# Mutating a minibinder against FliJ

The target is the flagellar protein FliJ from Ramlibacter.

Target sequence: MPSQLPIGTLSQLARNRTDEAARKLAALRDANLGASAKLDLLLQYRQEYARQLHSLLAQGATTAQWRNYQEFMRALDAGIEHQRAAAAQAQARLEGGRVDWQHQRRRLNAYETLADRLQRQEAIVQGRREQRASDEQAARMAQAGVAHAGEVR

Starting minibinder: SAEETVEEIVREGSPDLPEEGKEKFREFLELLLEVFREAGYSDEAIENMLKNQGEIIVEAVREELAQ

Predicted starting complex, target first:
Amino acid sequence: MPSQLPIGTLSQLARNRTDEAARKLAALRDANLGASAKLDLLLQYRQEYARQLHSLLAQGATTAQWRNYQEFMRALDAGIEHQRAAAAQAQARLEGGRVDWQHQRRRLNAYETLADRLQRQEAIVQGRREQRASDEQAARMAQAGVAHAGEVR
Amino acid sequence: SAEETVEEIVREGSPDLPEEGKEKFREFLELLLEVFREAGYSDEAIENMLKNQGEIIVEAVREELAQ
């Protein structure tokens, strides 16, 4: 849009963009927490499975049991690595959303500061106009009063 | 199907758990199904792995849920 828009309109647009960025950031935080929670559960399960595997091996495992345990552990580790990548991606998206929100917030602050300065300047100018008009009205009323009294006659 | 296998494991592995515990058990098995698919395993391979790991999977998931 052209720079001809009023500062109040620009401030409102910046507020809307900041609000949109905040909502996006909240969604990215939720997604990151979900991805991290999934990874944490998988790691806890792997630890528990490994403990129980050690116990079973101490009792003696058949060749078939050992083969099945190795296959499952490989699958679990592959799944964990995929989830680790997913969690890293969610974290990167969250960081991008934080940077975007900070950018929109800084723009909004700049417009609000400018709007405040312009309002104060306008209030000073309007106060001077009102004082000048009030002084002129009083002068006119004083002259009208003098002229009226002089005409009575 | 792999979803049917998950339900069978939940039924057989958690007969003494309250319904809340069964739901957590199911949720965890569904997470395993999700991540194995993402790692490139076919549903048939996943079913076989879950069935072949019977007691170990049940006990590990049960102890994780108890924490």

Every structure and binding outcome here comes from prediction, and none has been measured.

## 1. Tyr41Lys

What does Tyr41Lys do in the loop after the binder's second helix? It is predicted to bind worse than the starting design. The tyrosine rests against the target's Ala75, which lysine only grazes. The binder's Met49 and Asn52 also lose touch with the target's Glu71 and Asn68, respectively. A flexible, charged chain is probably a poor substitute for a ring lying over alanine's methyl group.

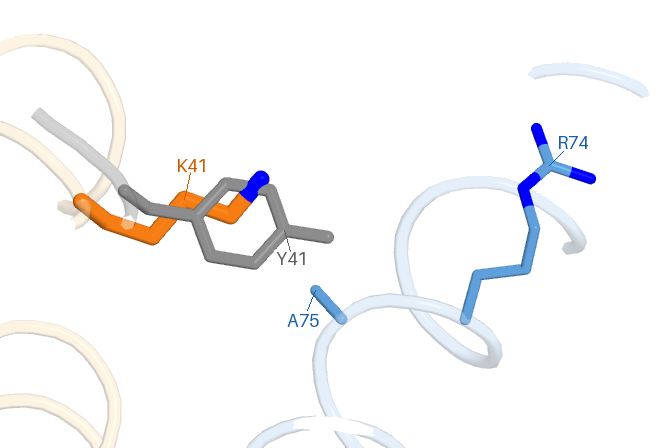
Tyr41Lys beside Arg74 and Ala75, with the old side chain in gray, the new one in orange and target residues in blue. Here and below, any dashes link polar atoms that lie close in one sampled model; a bond that most other predictions lack is treated as absent in the text.

## 2. Leu32Phe, Met49Tyr, Asn52Gln and Val61Trp

How does the binder take Leu32Phe, Met49Tyr, Asn52Gln and Val61Trp together? Computed binding falls far below that of the starting design. Originally, Leu32 and Val61 touch the target's Tyr45, Met49 lies against its Glu71, Phe72 and Ala75, and Asn52 meets its Asn68. The mutant cannot be placed on the target with confidence, so its contacts are unknown. Every replacement is larger, which suggests crowding, but none can be singled out.

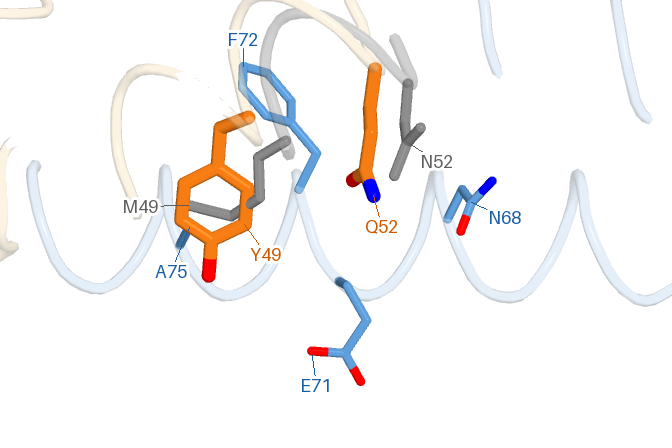
Met49Tyr and Asn52Gln with the target's Asn68, Glu71, Phe72 and Ala75.

## 3. Tyr41His

What about a different ring in the binder's loop, Tyr41His? This mutant underperforms the starting design in silico. Like lysine, histidine hardly reaches the target's Ala75. Elsewhere, the binder's Ile57 parts from the target's Phe72, and its Glu64 from the target's Gln44. Histidine is smaller and more polar than tyrosine, so both results suggest that this position needs enough nonpolar surface to cover Ala75.

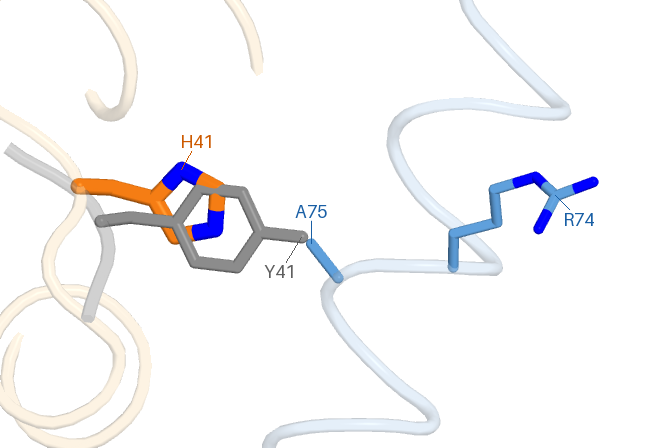
Tyr41His near the target's Arg74 and Ala75.

## 4. Ala60Val

What follows from Ala60Val, in the binder's fourth helix? It is predicted to bind better and becomes the running best. Alanine touches only the target's Tyr45, whereas valine also reaches Glu48 and Tyr49. Its branched, nonpolar side chain plausibly fills space beside the tyrosine rings.

The surroundings adjust too. The binder's Leu31 and Glu64 pick up the target's Tyr45, and Leu32 picks up its Phe72. Meanwhile the binder's Phe28, Val61 and Glu64 let go of the target's Leu41, Tyr45 and Gln44, respectively.

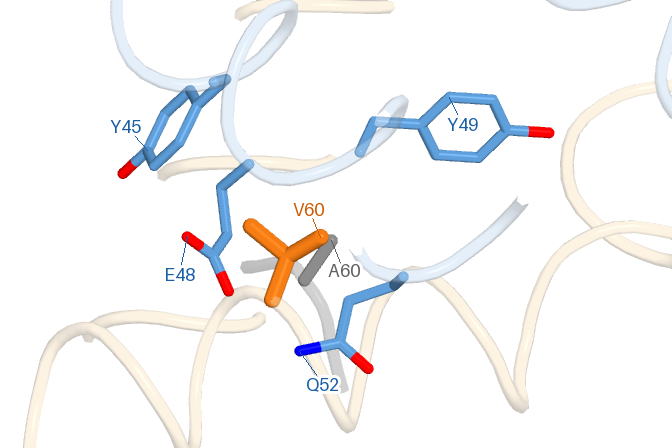
Ala60Val among the target's Tyr45, Glu48, Tyr49 and Gln52.

## 5. Leu33Val

Does Leu33Val, in the binder's second helix, matter? Computed binding stays about level, and the running best is unchanged. Neither side chain keeps up a contact with the target, so exchanging one nonpolar residue for another here presumably leaves the interface alone.

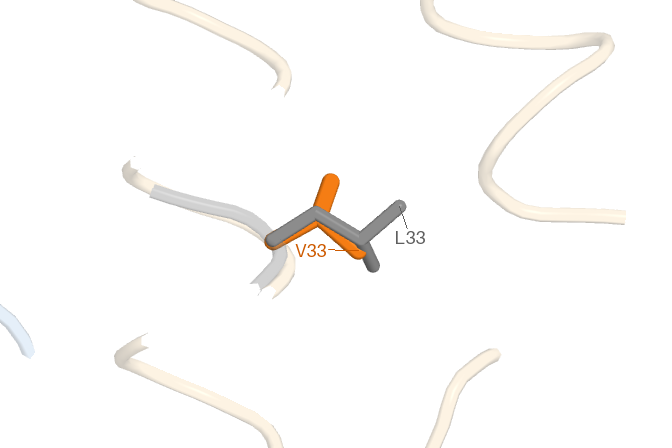
Leu33Val, with no target residue close enough to draw.

## 6. Phe28Ala, Val35Ile, Phe36Tyr and Ile57Arg

What comes of combining Phe28Ala, Val35Ile, Phe36Tyr and Ile57Arg? The set is expected to hurt binding relative to the running best, and the binder sits differently on the target.

Ala28 still touches the target's Tyr45. Position 35 keeps the target's Leu42 but trades Gly79 for Lys38 and Gln83. Phe36 lies against the target's Phe72, Ala75 and Leu76, whereas Tyr36 meets His82 and hydrogen-bonds to the backbone of Gly79. Arg57 lacks even isoleucine's faint contact with Phe72. Leaving that nonpolar patch may be costly, though the mutations' effects cannot be separated.

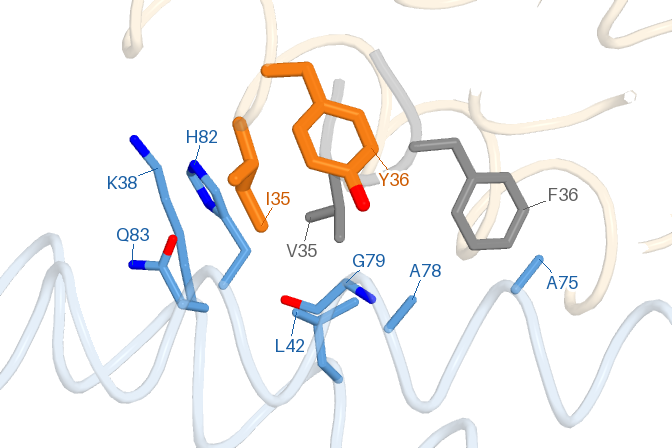
Val35Ile and Phe36Tyr with the target's Lys38, Leu42, Ala75, Ala78, Gly79, His82 and Gln83.

## 7. Phe28Arg

How does Phe28Arg fare in the binder's second helix? It performs about the same in silico as the running best and is not kept. Arginine lies against the target's Tyr45, as phenylalanine does. The binder's Leu32 gains contact with that tyrosine, while Leu31 and Glu64 lose it. Arginine's long chain and flat tip can both rest on an aromatic ring, which may explain the tolerance.

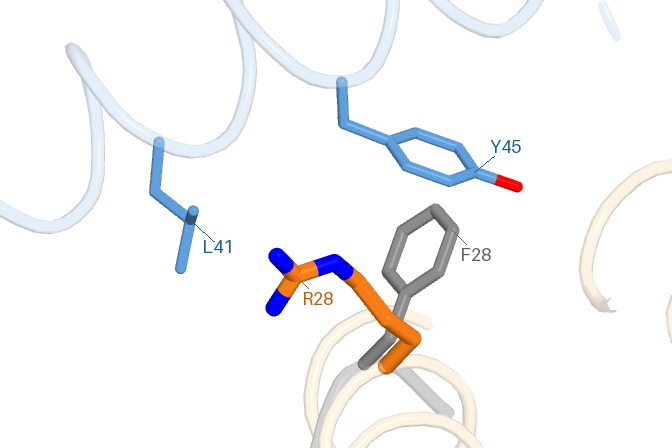
Phe28Arg beside the target's Leu41 and Tyr45.

## 8. Phe36Leu

And Phe36Leu, further along the same helix? Computed binding goes down against the running best. Phenylalanine spans the target's Phe72, Ala75 and Leu76, but leucine retains only Ala75. The binder's Leu31 also slips off the target's Tyr45. Being hydrophobic is apparently not enough here, since the patch seems to need the ring's reach.

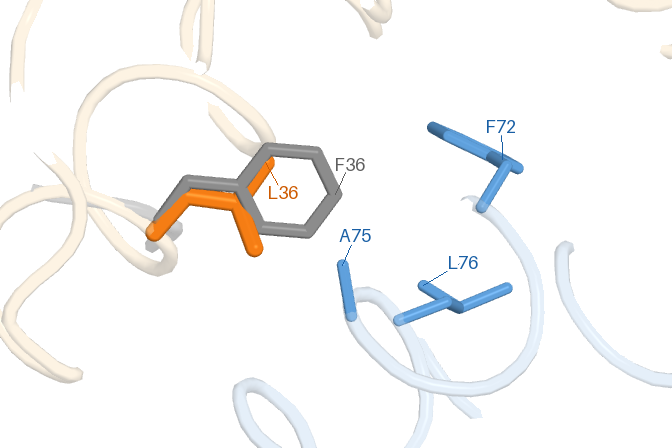
Phe36Leu with the target's Phe72, Ala75 and Leu76.

## 9. Glu59Asn

What is the effect of Glu59Asn, in the binder's fourth helix? It outperforms the running best in silico and takes its place, joining Val60. Both glutamate and asparagine lie against the target's Gln52, so the contacts do not explain the gain. A shorter, neutral amide may suit this neighborhood better than an acid, but that is conjecture.

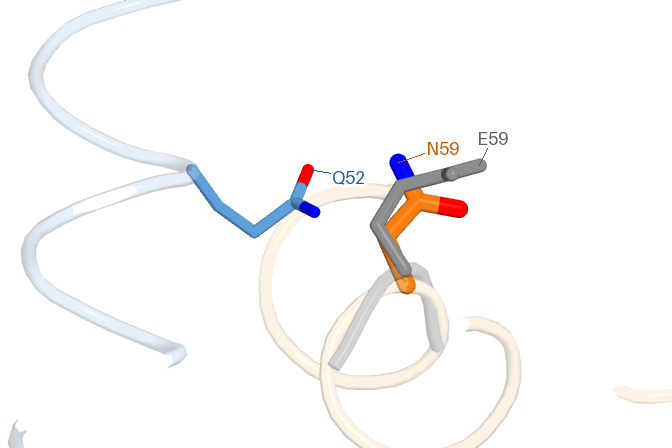
Glu59Asn next to the target's Gln52.

## 10. Met49Leu

Where does Met49Leu, in the binder's third helix, leave us? Predicted binding is essentially unchanged, so the running best stands. Leucine covers the same target residues as methionine: Glu71, Phe72 and Ala75. The binder's Glu38 loses its packing against the target's His82, with no evident cost. Either medium-sized nonpolar side chain seems to serve.

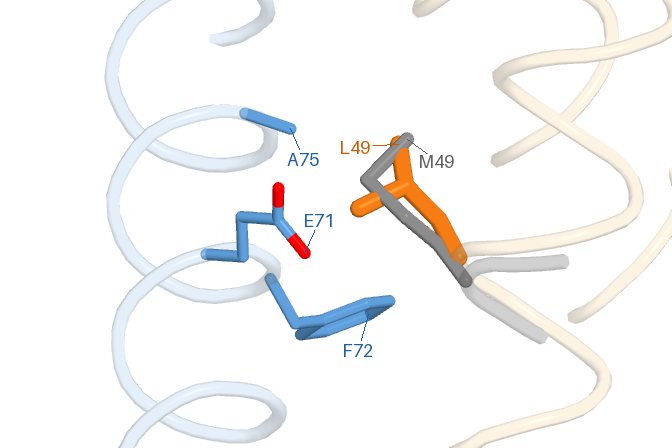
Met49Leu against the target's Glu71, Phe72 and Ala75.

## 11. Glu34Asp

What if Glu34Asp shortens an acid in the binder's second helix? The mutant is predicted to bind about as well as the running best, which stays. Aspartate preserves glutamate's salt bridge to the target's Lys38. Lysine is long and flexible, so it can probably meet either acid.

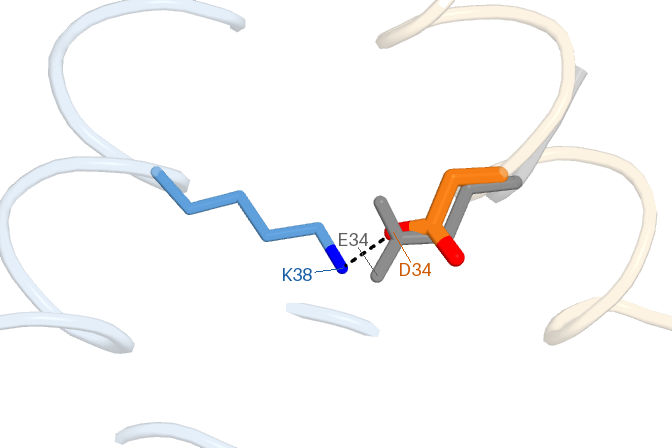
Glu34Asp with the target's Lys38.

## 12. Glu34Arg

What if Glu34Arg reverses that charge? This is expected to hurt binding compared with the running best. The salt bridge gives way to a positive charge close to the target's Lys38, and the binder's Glu38 loses its own bridge to that lysine.

The binder's Leu31 and Ile56 also leave the target's Tyr45 and Gln52, although its Gln53 gains contact with Tyr69 and a hydrogen bond to the backbone of Asn68. Taken with the aspartate result, this suggests that charge matters more than length at position 34.

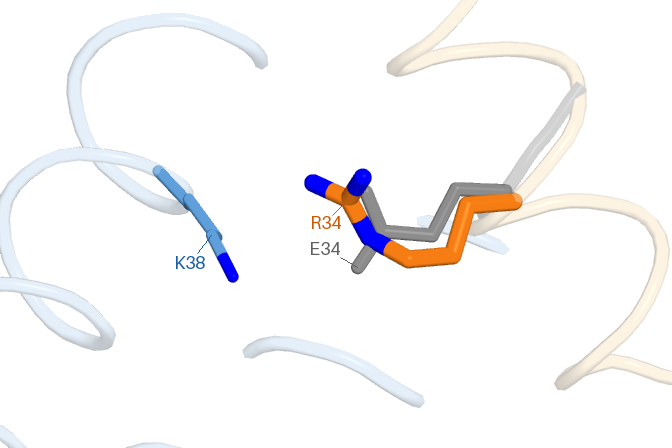
Glu34Arg with the target's Lys38.

## 13. Lys24Asn, Phe28Tyr, Phe36Trp and Tyr41Ile

How do Lys24Asn, Phe28Tyr, Phe36Trp and Tyr41Ile work together? The mutant is predicted to bind far worse than the running best. Asn24 loses lysine's marginal contact with the target's Tyr45, and position 28 shifts from that tyrosine to the target's Leu41. Trp36 keeps Phe72 and Ala75 and hydrogen-bonds to the latter's backbone, but misses Leu76. Ile41 still covers Ala75.

The binder's Ala39 and Gln53 gain contacts, but its Leu31 leaves the target's Tyr45, Leu32 leaves Phe72, and Glu38 loses the bridge to Lys38. Loosened packing along the second helix may be responsible, though no single mutation can be blamed.

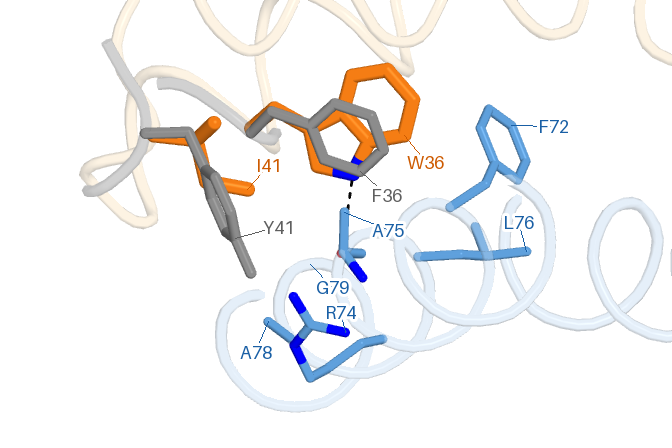
Phe36Trp and Tyr41Ile with the target's Phe72, Arg74, Ala75, Leu76, Ala78 and Gly79.

## 14. Phe28Met, Glu38Met, Met49Leu and Ile57Leu

How do Phe28Met, Glu38Met, Met49Leu and Ile57Leu work together? Computed binding goes up, and all four are carried forward in the new running best.

Met28 stays against the target's Tyr45. Met38 gives up the salt bridge to the target's Lys38 but keeps both the packing and the backbone hydrogen bond with His82. Leu49 holds Glu71 and Phe72 while losing Ala75. Leu57 keeps Phe72 and adds the target's Tyr49. The binder's Leu31 and Ile56 lose the target's Tyr45 and Gln52, respectively.

Leucine's fit against both aromatic rings at position 57 is a plausible contributor. However, only Met49Leu has been tried alone, and it made little difference, so the credit belongs to the combination.

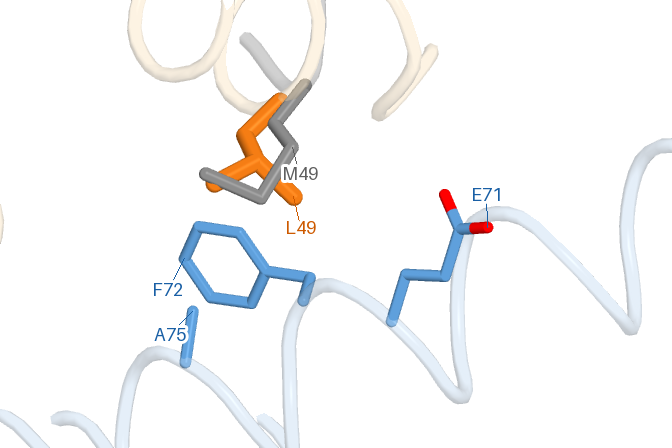
Met49Leu with the target's Glu71, Phe72 and Ala75.

## 15. Ala39Phe

What happens with Ala39Phe, near the end of the binder's second helix? It underperforms the running best in silico. Alanine nestles against the target's Ala78 and His82, while phenylalanine touches only Ala78. The ring is probably too bulky to sit where the methyl group fits.

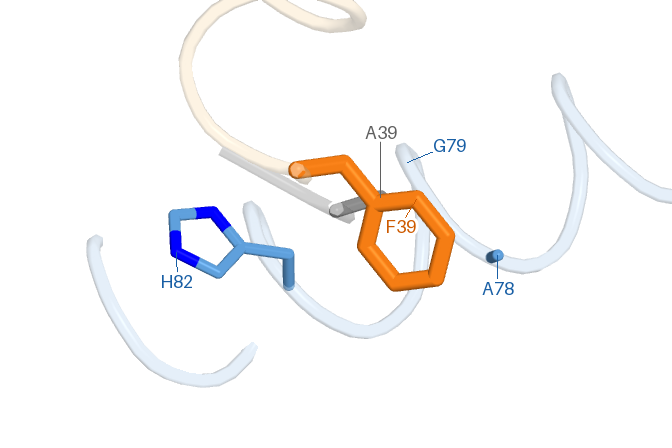
Ala39Phe near the target's Ala78, Gly79 and His82.

## 16. Ala39Thr

And Ala39Thr at the same position? Computed binding hardly moves, and alanine stays in the running best. Threonine maintains contact with the target's Ala78 and His82. The site appears to accept a small side chain, even a polar one, without rewarding the extra atoms.

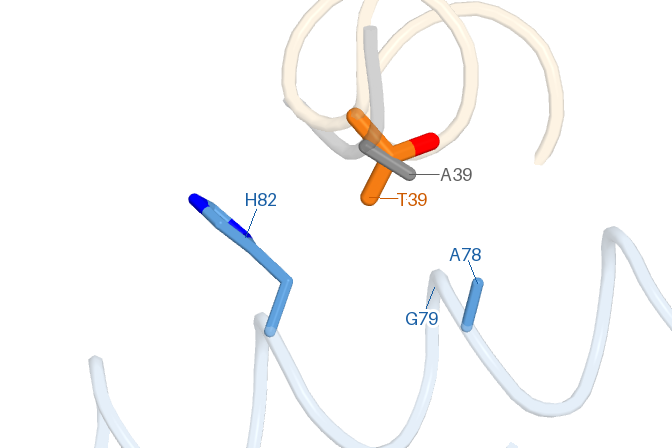
Ala39Thr near the target's Ala78, Gly79 and His82.

## 17. Phe36Val

What does Phe36Val do to the binder? Predicted binding drops below the running best. Like leucine, valine keeps the target's Ala75 but loses Phe72 and Leu76, again suggesting insufficient reach. The binder's Leu32, Ile56 and Val60 also lose the target's Phe72, Tyr69 and Tyr45, respectively, although Leu31 regains Tyr45 and Ile56 regains Gln52.

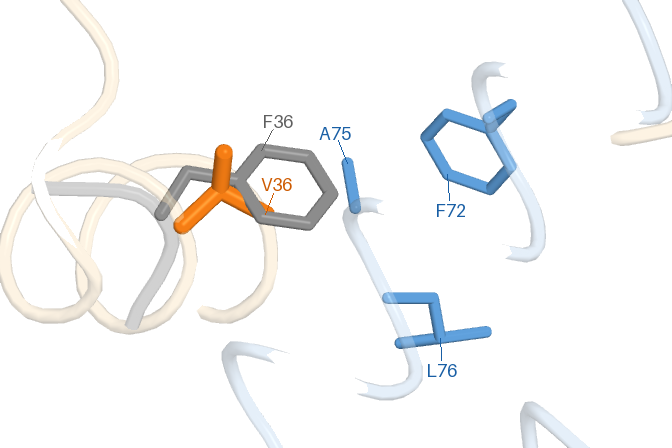
Phe36Val with the target's Phe72, Ala75 and Leu76.

## 18. Phe36Arg

How does Phe36Arg compare? It is predicted to bind far worse than the running best. Despite its length, arginine retains only the target's Ala75. The binder's Ala39 and Asn52 also come away from the target's Ala78 and Asn68. The larger penalty may reflect a charge placed at a nonpolar patch, on top of the lost packing. Recall that the same exchange is tolerated at position 28: its effect depends on the surroundings.

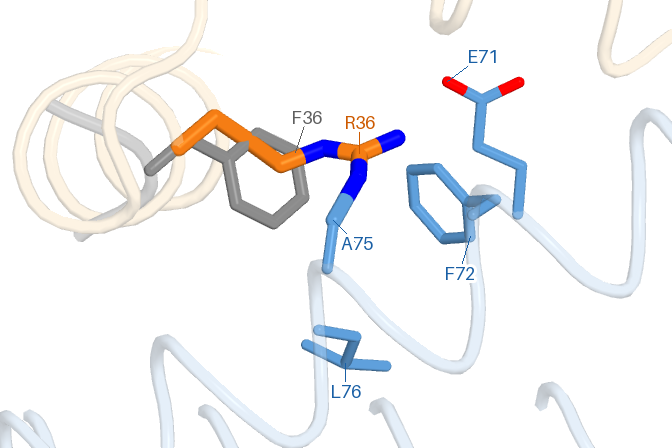
Phe36Arg with the target's Glu71, Phe72, Ala75 and Leu76.

## 19. Glu63Leu

What does Glu63Leu bring to the binder's fourth helix? It roughly matches the running best in silico and is not adopted. Glutamate forms a salt bridge with the target's Arg51 but also presses against the like-charged Glu48. Leucine keeps the Glu48 contact and removes both attraction and repulsion, which may cancel. The binder's Ile56 regains the target's Gln52, while Val60 loses its Tyr49.

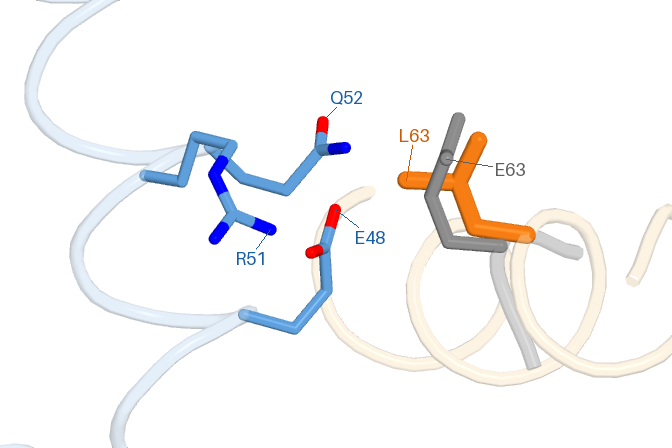
Glu63Leu among the target's Glu48, Arg51 and Gln52.

## What the predictions favor

The best design overall is mutant 14, carrying Phe28Met, Glu38Met, Met49Leu, Ile57Leu, Glu59Asn and Ala60Val. It is predicted to bind far better than the starting design, and its interface is modelled with confidence.

Final sequence: SAEETVEEIVREGSPDLPEEGKEKFREMLELLLEVFRMAGYSDEAIENLLKNQGEILVNVVREELAQ

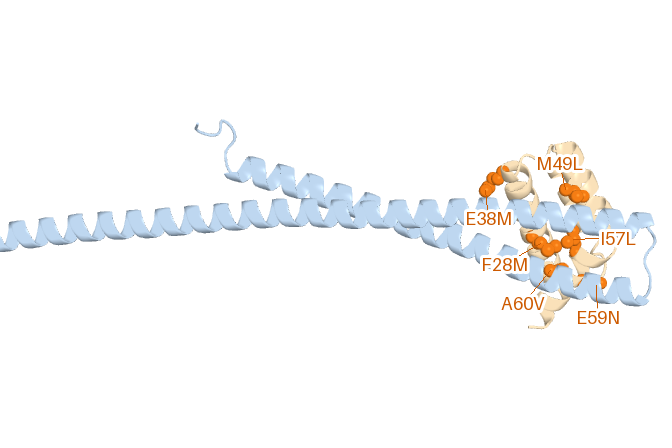
The final complex, with the target in pale blue, the binder in pale orange and side chains that differ from the start as orange spheres.

The predictions favor close nonpolar packing around the target's Phe72, Ala75 and Leu76. On the binder, that means phenylalanine at 36, tyrosine at 41, and leucine or methionine at 49. Around the target's Tyr45 and Tyr49, they favor valine over alanine at binder position 60. Leu57 and Met28 fit here too, although their benefit is seen only in combination. In the final model, the binder's Leu31, Leu32, Val35 and Ile56 extend this nonpolar face, and Gln53 hydrogen-bonds to the target's Tyr49.

Toward the edges, the predictions favor an acid at binder position 34 facing the target's Lys38, a small residue at 39 beside Ala78 and His82, and asparagine over glutamate at 59 beside Gln52. Binder positions 28, 33 and 63 tolerate the single substitutions tried.

The changes expected to hurt are a smaller or positively charged side chain at 36, lysine or histidine at 41, a positive charge at 34, a bulky ring at 39, and enlarging 32, 49, 52 and 61 all at once.